Substitutions in a minibinder against a DUF1878 family protein

The target is a DUF1878 family protein from Halobacillus.

Target sequence: MSKIEGLKGKEFHLKLLLQIDEMSQYPFTKLVVEHGLSEKEYEQTIELVKELYYTYLEELGEGYIHQEHLLFHFAGMLNYKLPVEKTFIAMYEEQIYPGLMAKFIEWTTYKR

Starting binder sequence: MSVEELFEEVEKNITTEYERKVYKMSKKNFKEFIEEMKEKGEGPEEIEYIKRGYKGNLRIILRVLPRKKRRARQ

Structure prediction before any mutation:
């Protein structure tokens, strides 16, 4: 049995799982699966956002008013398999560092 | 615009050392990712898909960077 045939079987099973209604509660997880992030790529993405969140809190406590450089950092360093805007909206909806993600949404919605 | 042209546009609008460090790392990571794709035998269609997506990232960056140039006095 070829490795490709095994992968096609797993791809079909993943598509079935993605159609389950409960997956609507996990839009960032869906992006990870749909875009084929490896475990390492997923972990690096979470670590990126975690570091940005701690910076966000530190700067907020120091009285910073303008923190859009954090979105610059996120957009520049996010794994190239992930679309930036869909990703931070999905992270917000999945409650992954939602305070920071809400700011990303605000900055891209009103920054025009 | 090409990815290269968008990188150039981002670079023109960078005003802080923080932004410059992120820019340099982002550009380095992008080049390394494209080289990894080539080493794995990815074709030009797959590479172009990644480049197209990254243009979106660069455009978001341009939306959030402060405007660098002041209007020249007339």
């Amino acid at each position: 049995m070829s490795k490709i045939e095994g992968l096609k079987g797993k791809e079909f099973h993943l598509k079935l799982l993605l159609q389950i209604d409960e997956m609507s509660q996990y839009p960032f997880t869906k992006l990870v699966v749909e875009h084929g992030l490896s475990e390492k790529e997923y972990e690096q993405t979470i670590e990126l956002v975690k570091e940005l969140y701690y910076t966000y809190l530190e700067e907020l406590g120091e009285g910073y008013i303008h923190q859009e450089h954090l979105l610059f950092h996120f957009a520049g360093m996010l794994n190239y398999k992930l679309p930036v805007e869909k990703t931070f909206i999905a992270m917000y909806e999945e409650q992954i560092y939602p305070g920071l993600m809400a700011k990303f949404i605000e900055w891209t919605t009103y920054k025009r | 615009m090409s990815v290269e042209e968008l990188f150039e546009e981002v670079e023109k609008n960078i005003t802080t050392e923080y932004e410059r460090k992120v820019y340099k790392m982002s550009k380095k990571n992008f080049k390394e990712f494209i080289e990894e794709m080539k080493e794995k035998g990815e074709g030009p269609e797959e590479i172009e898909y990644i480049k197209r997506g990254y243009k979106g990232n660069l455009r978001i960056i341009l939306r959030v960077l402060p405007r660098k140039k002041r209007r020249a006095r007339q």

Every structure and every effect on binding described here comes from computation, and none has been measured.

Problem: Does changing the binder's glutamate 19 to asparagine and lysine 68 to glutamate give the target a stronger partner than the starting design?

Solution: Yes, a stronger partner is predicted. Asn19, in the binder's second helix, lies against target Phe72 as the glutamate did, while binder position 68, in the third helix, has no stable contact before or after. Binder Val10 now reaches Phe72, and binder Ile60 reaches target Glu85. A neutral amide may suit an aromatic neighbour better than a charge does, but neither substitution is tested alone. Both are kept in the parent sequence, on which new candidates are built.

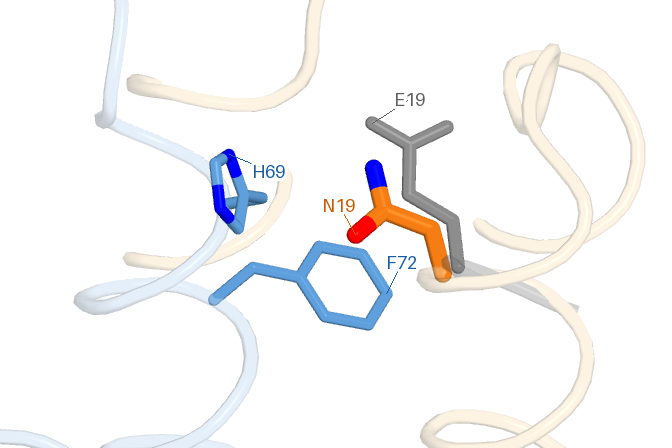
Glutamate 19 to asparagine beside target His69 and Phe72, with the old side chain gray, the new one orange and target residues blue. These views use one predicted model apiece and draw its polar contacts as dashes; some don't hold up in repeat predictions, and the text doesn't count them.

Problem: What happens to affinity when the binder's isoleucine 50 goes to tryptophan and asparagine 57 to tyrosine?

Solution: Predicted affinity falls sharply. In the parent sequence, these third-helix residues touch target Lys81 and Val84, respectively. The candidate cannot be placed reliably on the target, so its contacts are unknown. The larger rings may crowd the interface, but either substitution could be responsible. Both are dropped.

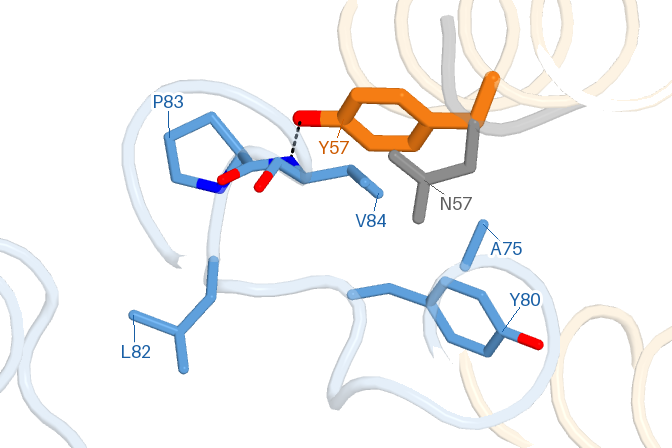
Asparagine 57 to tyrosine, with target Ala75, Tyr80, Leu82 and Val84.

Problem: After changing asparagine 19 to glycine, how well does this binder bind?

Solution: Less well than before, by prediction. Glycine hardly reaches target Phe72, and binder Val10, Val22 and Tyr23 lose that ring too. Binder Val64 gains it, and binder Ile60 meets target Leu71 and Ala75, apparently without making up the loss. A side chain at position 19 may help organize the packing around Phe72. Asn19 stays.

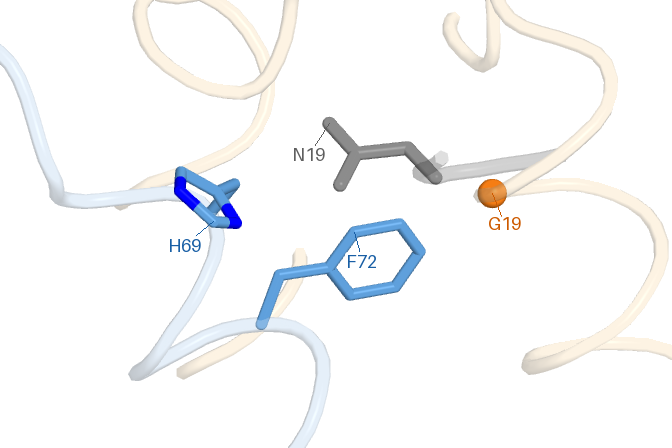
Asparagine 19 to glycine, with target His69 and Phe72.

Problem: Were the binder to carry asparagine 19 to glutamine and leucine 65 to arginine, how would it fare relative to the parent sequence?

Solution: It is expected to fare far worse. Gln19 keeps target Phe72 and adds target His69. In the third helix, however, Leu65 rested on Phe72, whereas Arg65 only grazes target Glu68. Losing hydrophobic cover on the ring may matter, as may the longer amide, and their effects cannot be separated. Neither is kept.

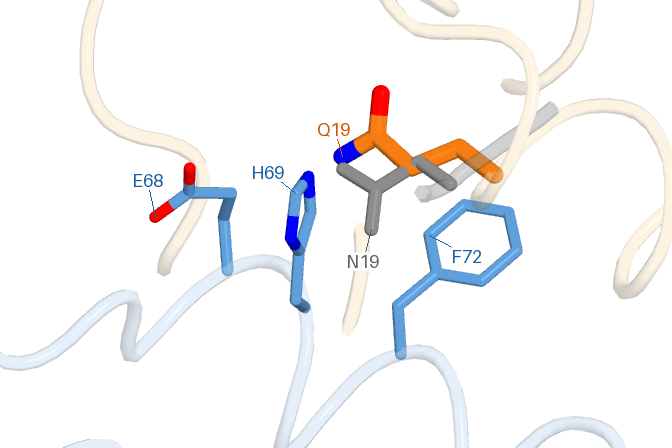
Asparagine 19 to glutamine, with target Glu68, His69 and Phe72.

Problem: Does changing the binder's asparagine 19 to arginine give the target a stronger partner?

Solution: No, the prediction is a much weaker one. Arg19 still touches target Phe72, but binder Val10 and Ile14 lose it, and binder Phe30 loses a backbone hydrogen bond to target Tyr80. New contacts from binder Ile60, Val64 and Arg67 do not compensate. A long, charged side chain seems to disturb packing that the compact asparagine permits, so the parent sequence stands.

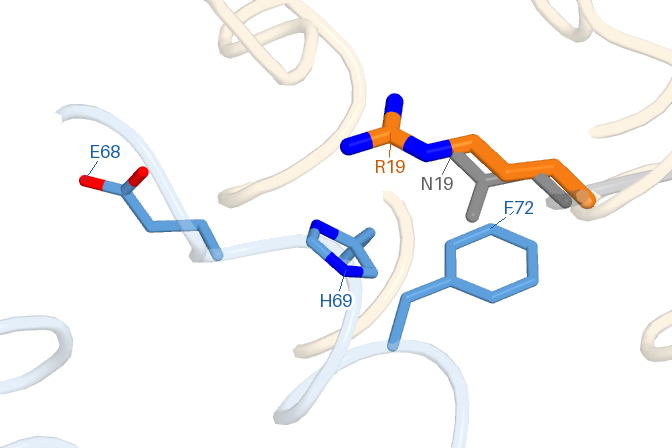
Asparagine 19 to arginine, with target Glu68, His69 and Phe72.

Problem: How does changing the binder's arginine 63 to threonine affect affinity?

Solution: Computed affinity decreases greatly. Arg63, in the third helix, forms a salt bridge with target Glu85 and a hydrogen bond to the backbone of target Thr108. Threonine has neither the charge nor the reach, a plausible cause, although the candidate's placement is too uncertain to show new contacts. Arg63 stays.

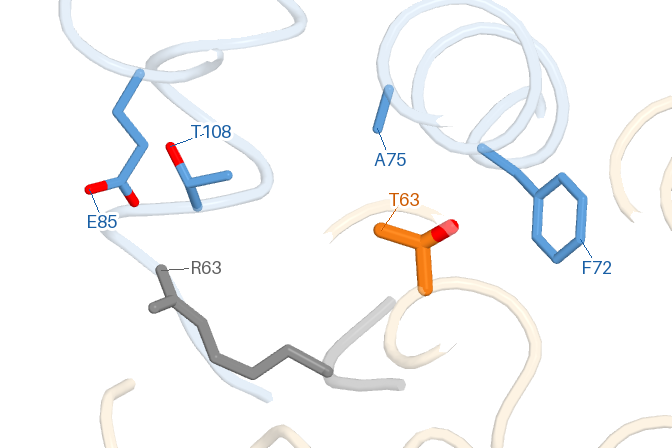
Arginine 63 to threonine, overlaid on the parent's pose, with target Phe72, Ala75, Glu85 and Thr108.

Problem: After changing arginine 63 to tyrosine, how well does this binder bind?

Solution: Much less well, the prediction says, and no dependable arrangement of the complex emerges. Tyrosine is longer than threonine and can donate a hydrogen bond, but it cannot replace the salt bridge to target Glu85. This suggests that size alone is insufficient and positive charge matters. The substitution is discarded.

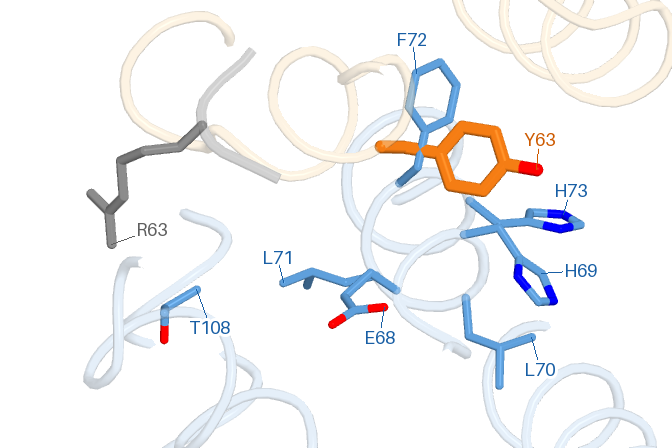
Arginine 63 to tyrosine, overlaid on the parent's pose, with target Glu68 through His73 and Thr108.

Problem: Were the binder to carry asparagine 57 to histidine, how would it fare against the target?

Solution: It is predicted to fare far better than the parent sequence. Asn57 touched only target Val84. His57 keeps that contact, lies against target Leu78 and Tyr80, and hydrogen bonds to the backbone of target Ala75 and Leu82. Binder Ile60 also gains Ala75. The ring probably fills space beside this target loop that asparagine left open, with its nitrogens suited to the nearby backbone. His57 joins the parent sequence.

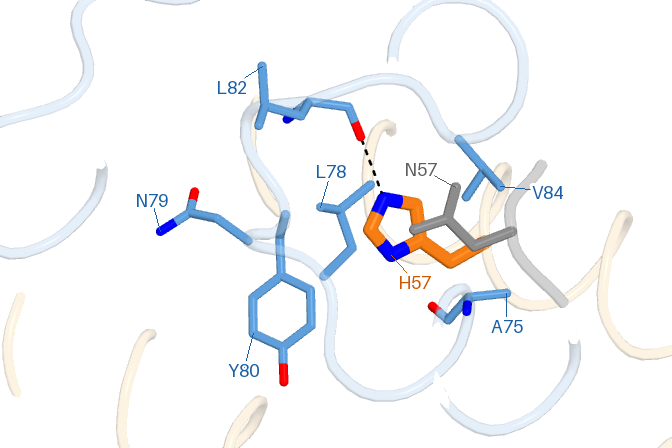
Asparagine 57 to histidine, with target Ala75, Leu78, Tyr80, Leu82 and Val84.

Problem: Would the target find a stronger partner in a binder with isoleucine 14 to glutamine and isoleucine 61 to glutamine?

Solution: No, a far weaker one is predicted. Ile14, in a binder loop, and Ile61, in the third helix, both rest on target Phe72, and Ile61 also meets target Ala75. Polar amides probably suit this hydrophobic patch poorly, but the modelled complex is unreliable and neither substitution can be singled out. Both are dropped.

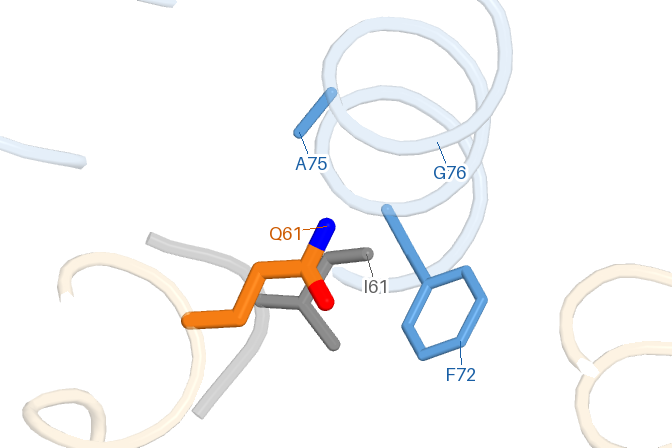
Isoleucine 61 to glutamine, overlaid on the parent's pose, with target Phe72, Ala75 and Gly76.

Problem: What is the effect on affinity of changing the binder's histidine 57 to isoleucine and arginine 63 to methionine?

Solution: Predicted affinity drops steeply, and the binder's position becomes uncertain. Isoleucine cannot make histidine's hydrogen bonds to target Ala75 and Leu82, and methionine offers no charge to target Glu85. Replacing Arg63 alone is already very costly, so this tells us little about Ile57. The parent sequence is unchanged.

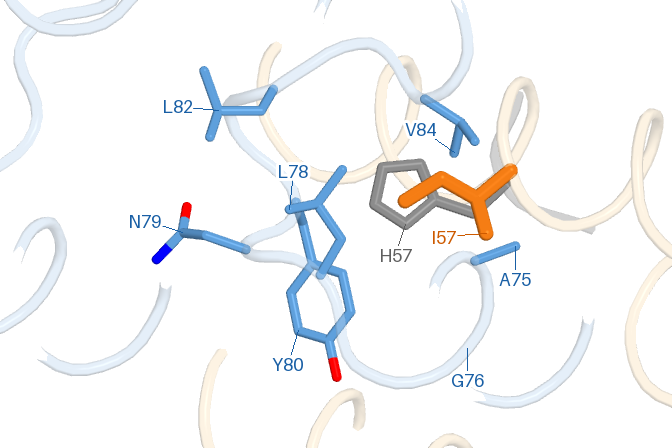
Histidine 57 to isoleucine, overlaid on the parent's pose, with target Ala75, Leu78, Tyr80, Leu82 and Val84.

Problem: After changing lysine 24 to glutamate and isoleucine 61 to methionine, how well does this binder bind?

Solution: Better than before, as modelled. Position 24, in the second helix, has no lasting target contact with either residue. Met61 keeps target Phe72 and Ala75 and adds Gly76. Binder Tyr54 gains a hydrogen bond to the Gly76 backbone, and binder Ile60 and Arg63 settle against target Leu71 and Thr108, respectively. Meanwhile, binder Thr16 loses target His69, and binder Ser26 loses its backbone hydrogen bond to target Tyr80. The gain may reflect this wider adjustment more than any single contact. Both substitutions are carried forward, their shares unknown.

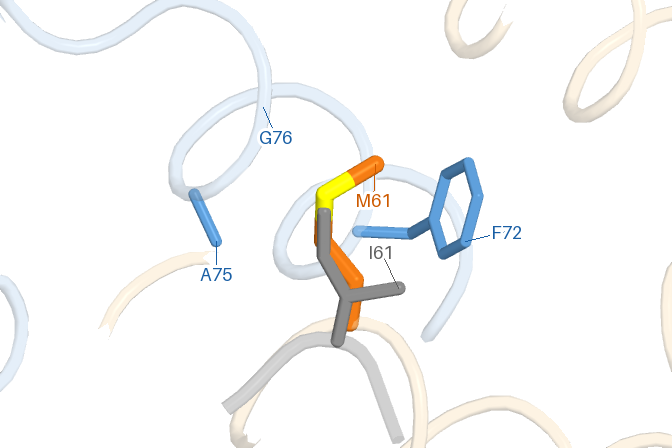
Isoleucine 61 to methionine, with target Phe72, Ala75 and Gly76.

Problem: Were the binder to carry tyrosine 18 to asparagine, how would it compare with the parent sequence?

Solution: The two are predicted to be on par. Tyr18, in the second helix, lies against target His69 and His73 and hydrogen bonds to His73. Asn18 instead hydrogen bonds to His69, which may offset the loss of the ring. With no gain, Tyr18 stays.

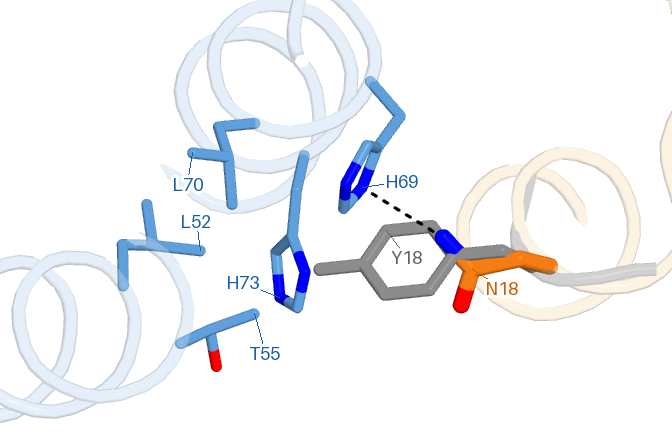
Tyrosine 18 to asparagine, with target Leu52, Thr55, His69, Leu70 and His73.

Problem: Does changing the binder's serine 26 to isoleucine give the target a stronger partner?

Solution: No, an equivalent one is predicted. This second-helix position gives up a hydrogen bond to the backbone of target Gly76 but still touches it and adds target Met77. Binder Tyr49 and His57 gain contacts, while binder Tyr54, Ile60 and Arg63 lose some. Added packing seems to balance the losses, and Ser26 is retained.

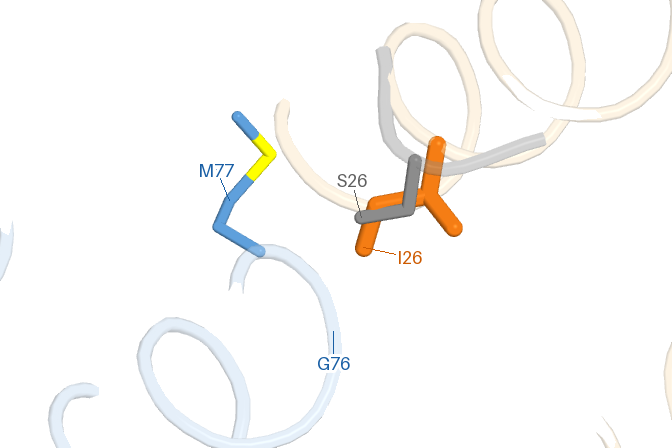
Serine 26 to isoleucine, with target Gly76 and Met77.

Problem: How does affinity respond when the binder's glutamate 68 goes to aspartate?

Solution: There is no discernible effect on computed affinity. In the current parent sequence, binder Glu68 touches target His69 and hydrogen bonds to its backbone. The shorter aspartate makes no stable contact, which suggests that this interaction contributes little. The binder keeps Glu68.

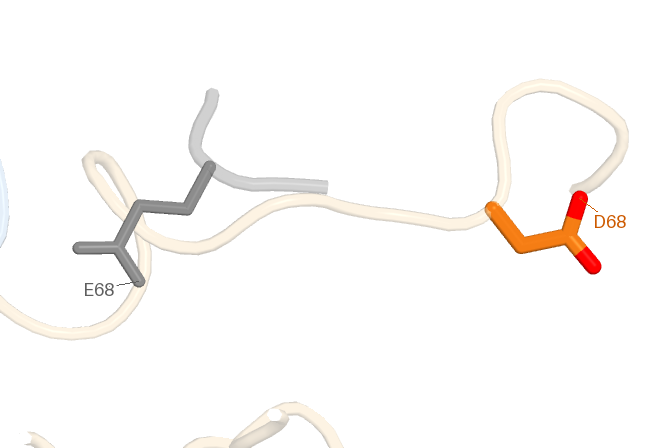
Glutamate 68 to aspartate, with the old binder overlaid on the new pose and no target residue near enough to draw.

Problem: After changing phenylalanine 30 to valine and leucine 65 to glutamate, how well does this binder bind?

Solution: About as well as before, by prediction. Position 30, in the second helix, has no persistent contact in either design, and Glu65 lies against target Phe72 as leucine did. Binder Tyr49 gains target Tyr80, while binder Ile14, Tyr54 and Arg63 lose contacts. Glutamate's methylene groups may provide enough cover for the ring. Neither substitution is adopted.

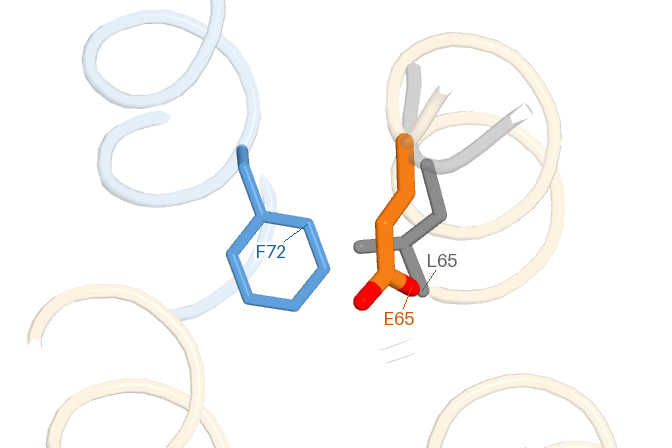
Leucine 65 to glutamate, with target Phe72.

Problem: Were the binder to carry histidine 57 to phenylalanine and arginine 67 to tyrosine, how would it fare?

Solution: It is expected to roughly match the parent sequence. Phe57 lacks histidine's hydrogen bonds but nestles against target Ala75, Leu78, Asn79, Tyr80 and Val84. Farther along the third helix, Arg67 only brushed target Trp107, whereas Tyr67 rests on target Glu68. Binder Tyr49 gains contacts, and binder Tyr54 and Met61 lose some. A well-fitting ring at position 57 may therefore matter more than its hydrogen bonds, though Tyr67 could be masking a loss. The parent sequence stands.

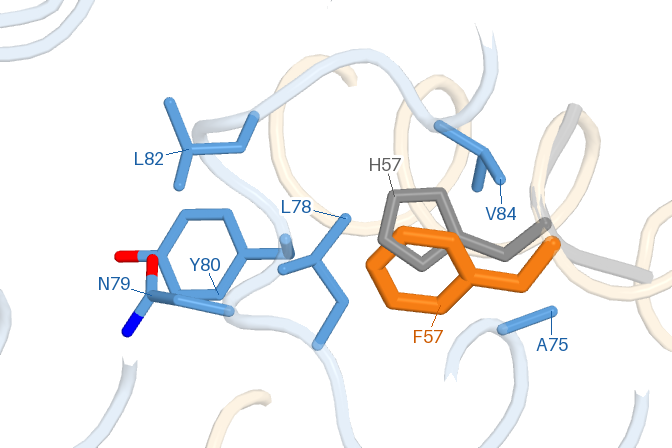
Histidine 57 to phenylalanine, with target Ala75, Leu78, Asn79, Tyr80 and Val84.

Problem: Does changing the binder's methionine 61 to alanine give the target a stronger partner?

Solution: No, the modelled partner is about equivalent. Ala61 keeps target Phe72 but loses Ala75 and Gly76. Binder Tyr49 gains target Tyr80 and Lys81, while binder Tyr54, Ile60 and Arg63 lose contacts. The contacts do not readily explain why so small a residue suffices, and the result cautions against crediting methionine's reach for the earlier gain. Met61 stays.

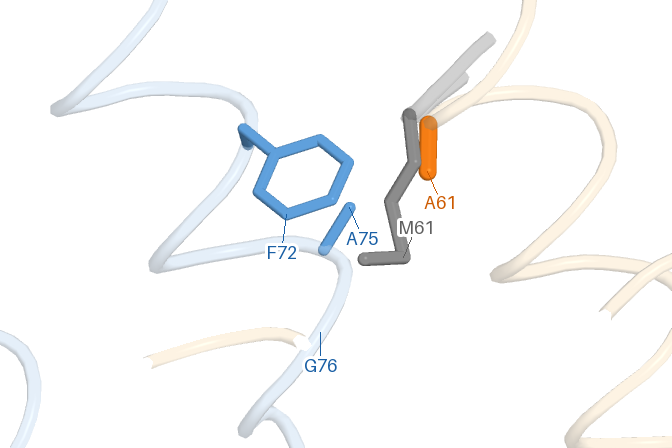
Methionine 61 to alanine, with target Phe72, Ala75 and Gly76.

The best design overall carries glutamate 19 to asparagine, lysine 24 to glutamate, asparagine 57 to histidine, isoleucine 61 to methionine and lysine 68 to glutamate. It is predicted to bind far better than the starting design, and its interface is modelled with confidence.

Final binder sequence: MSVEELFEEVEKNITTEYNRKVYEMSKKNFKEFIEEMKEKGEGPEEIEYIKRGYKGHLRIMLRVLPREKRRARQ

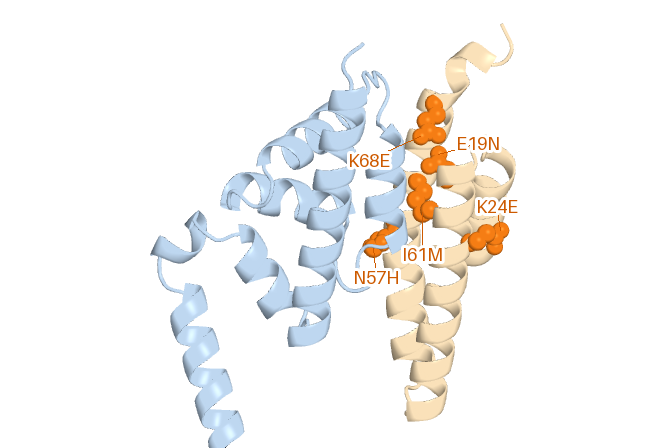
The final complex, with the target pale blue, the binder pale orange and side chains that differ from the start as orange spheres.

What, then, does this target want? The predictions favor a largely hydrophobic enclosure around target Phe72, supplied by binder Val10, Ile14, Val22, Tyr23, Met61, Val64 and Leu65, with compact, neutral asparagine at position 19. Beside the target loop from Leu78 to Leu82, they favor a ring at binder position 57. Histidine gives the only large predicted gain, and phenylalanine matches it in a paired substitution. Binder Phe33, Ile50 and Tyr54 surround target Tyr80, while binder Ile60 spans target Leu71, Ala75 and Val84. Opposite target Glu85, the predictions favor a long, positive side chain, the binder's Arg63.

They disfavor glycine or arginine at binder position 19 and every uncharged replacement tried at 63. They also disfavor glutamines at 14 and 61, tryptophan at 50 with tyrosine at 57, and glutamine at 19 with arginine at 65, although those warnings apply only to the pairs. Binder positions 18, 26, 61 and 68 look more forgiving, since each accepts a single substitution with little change in predicted binding.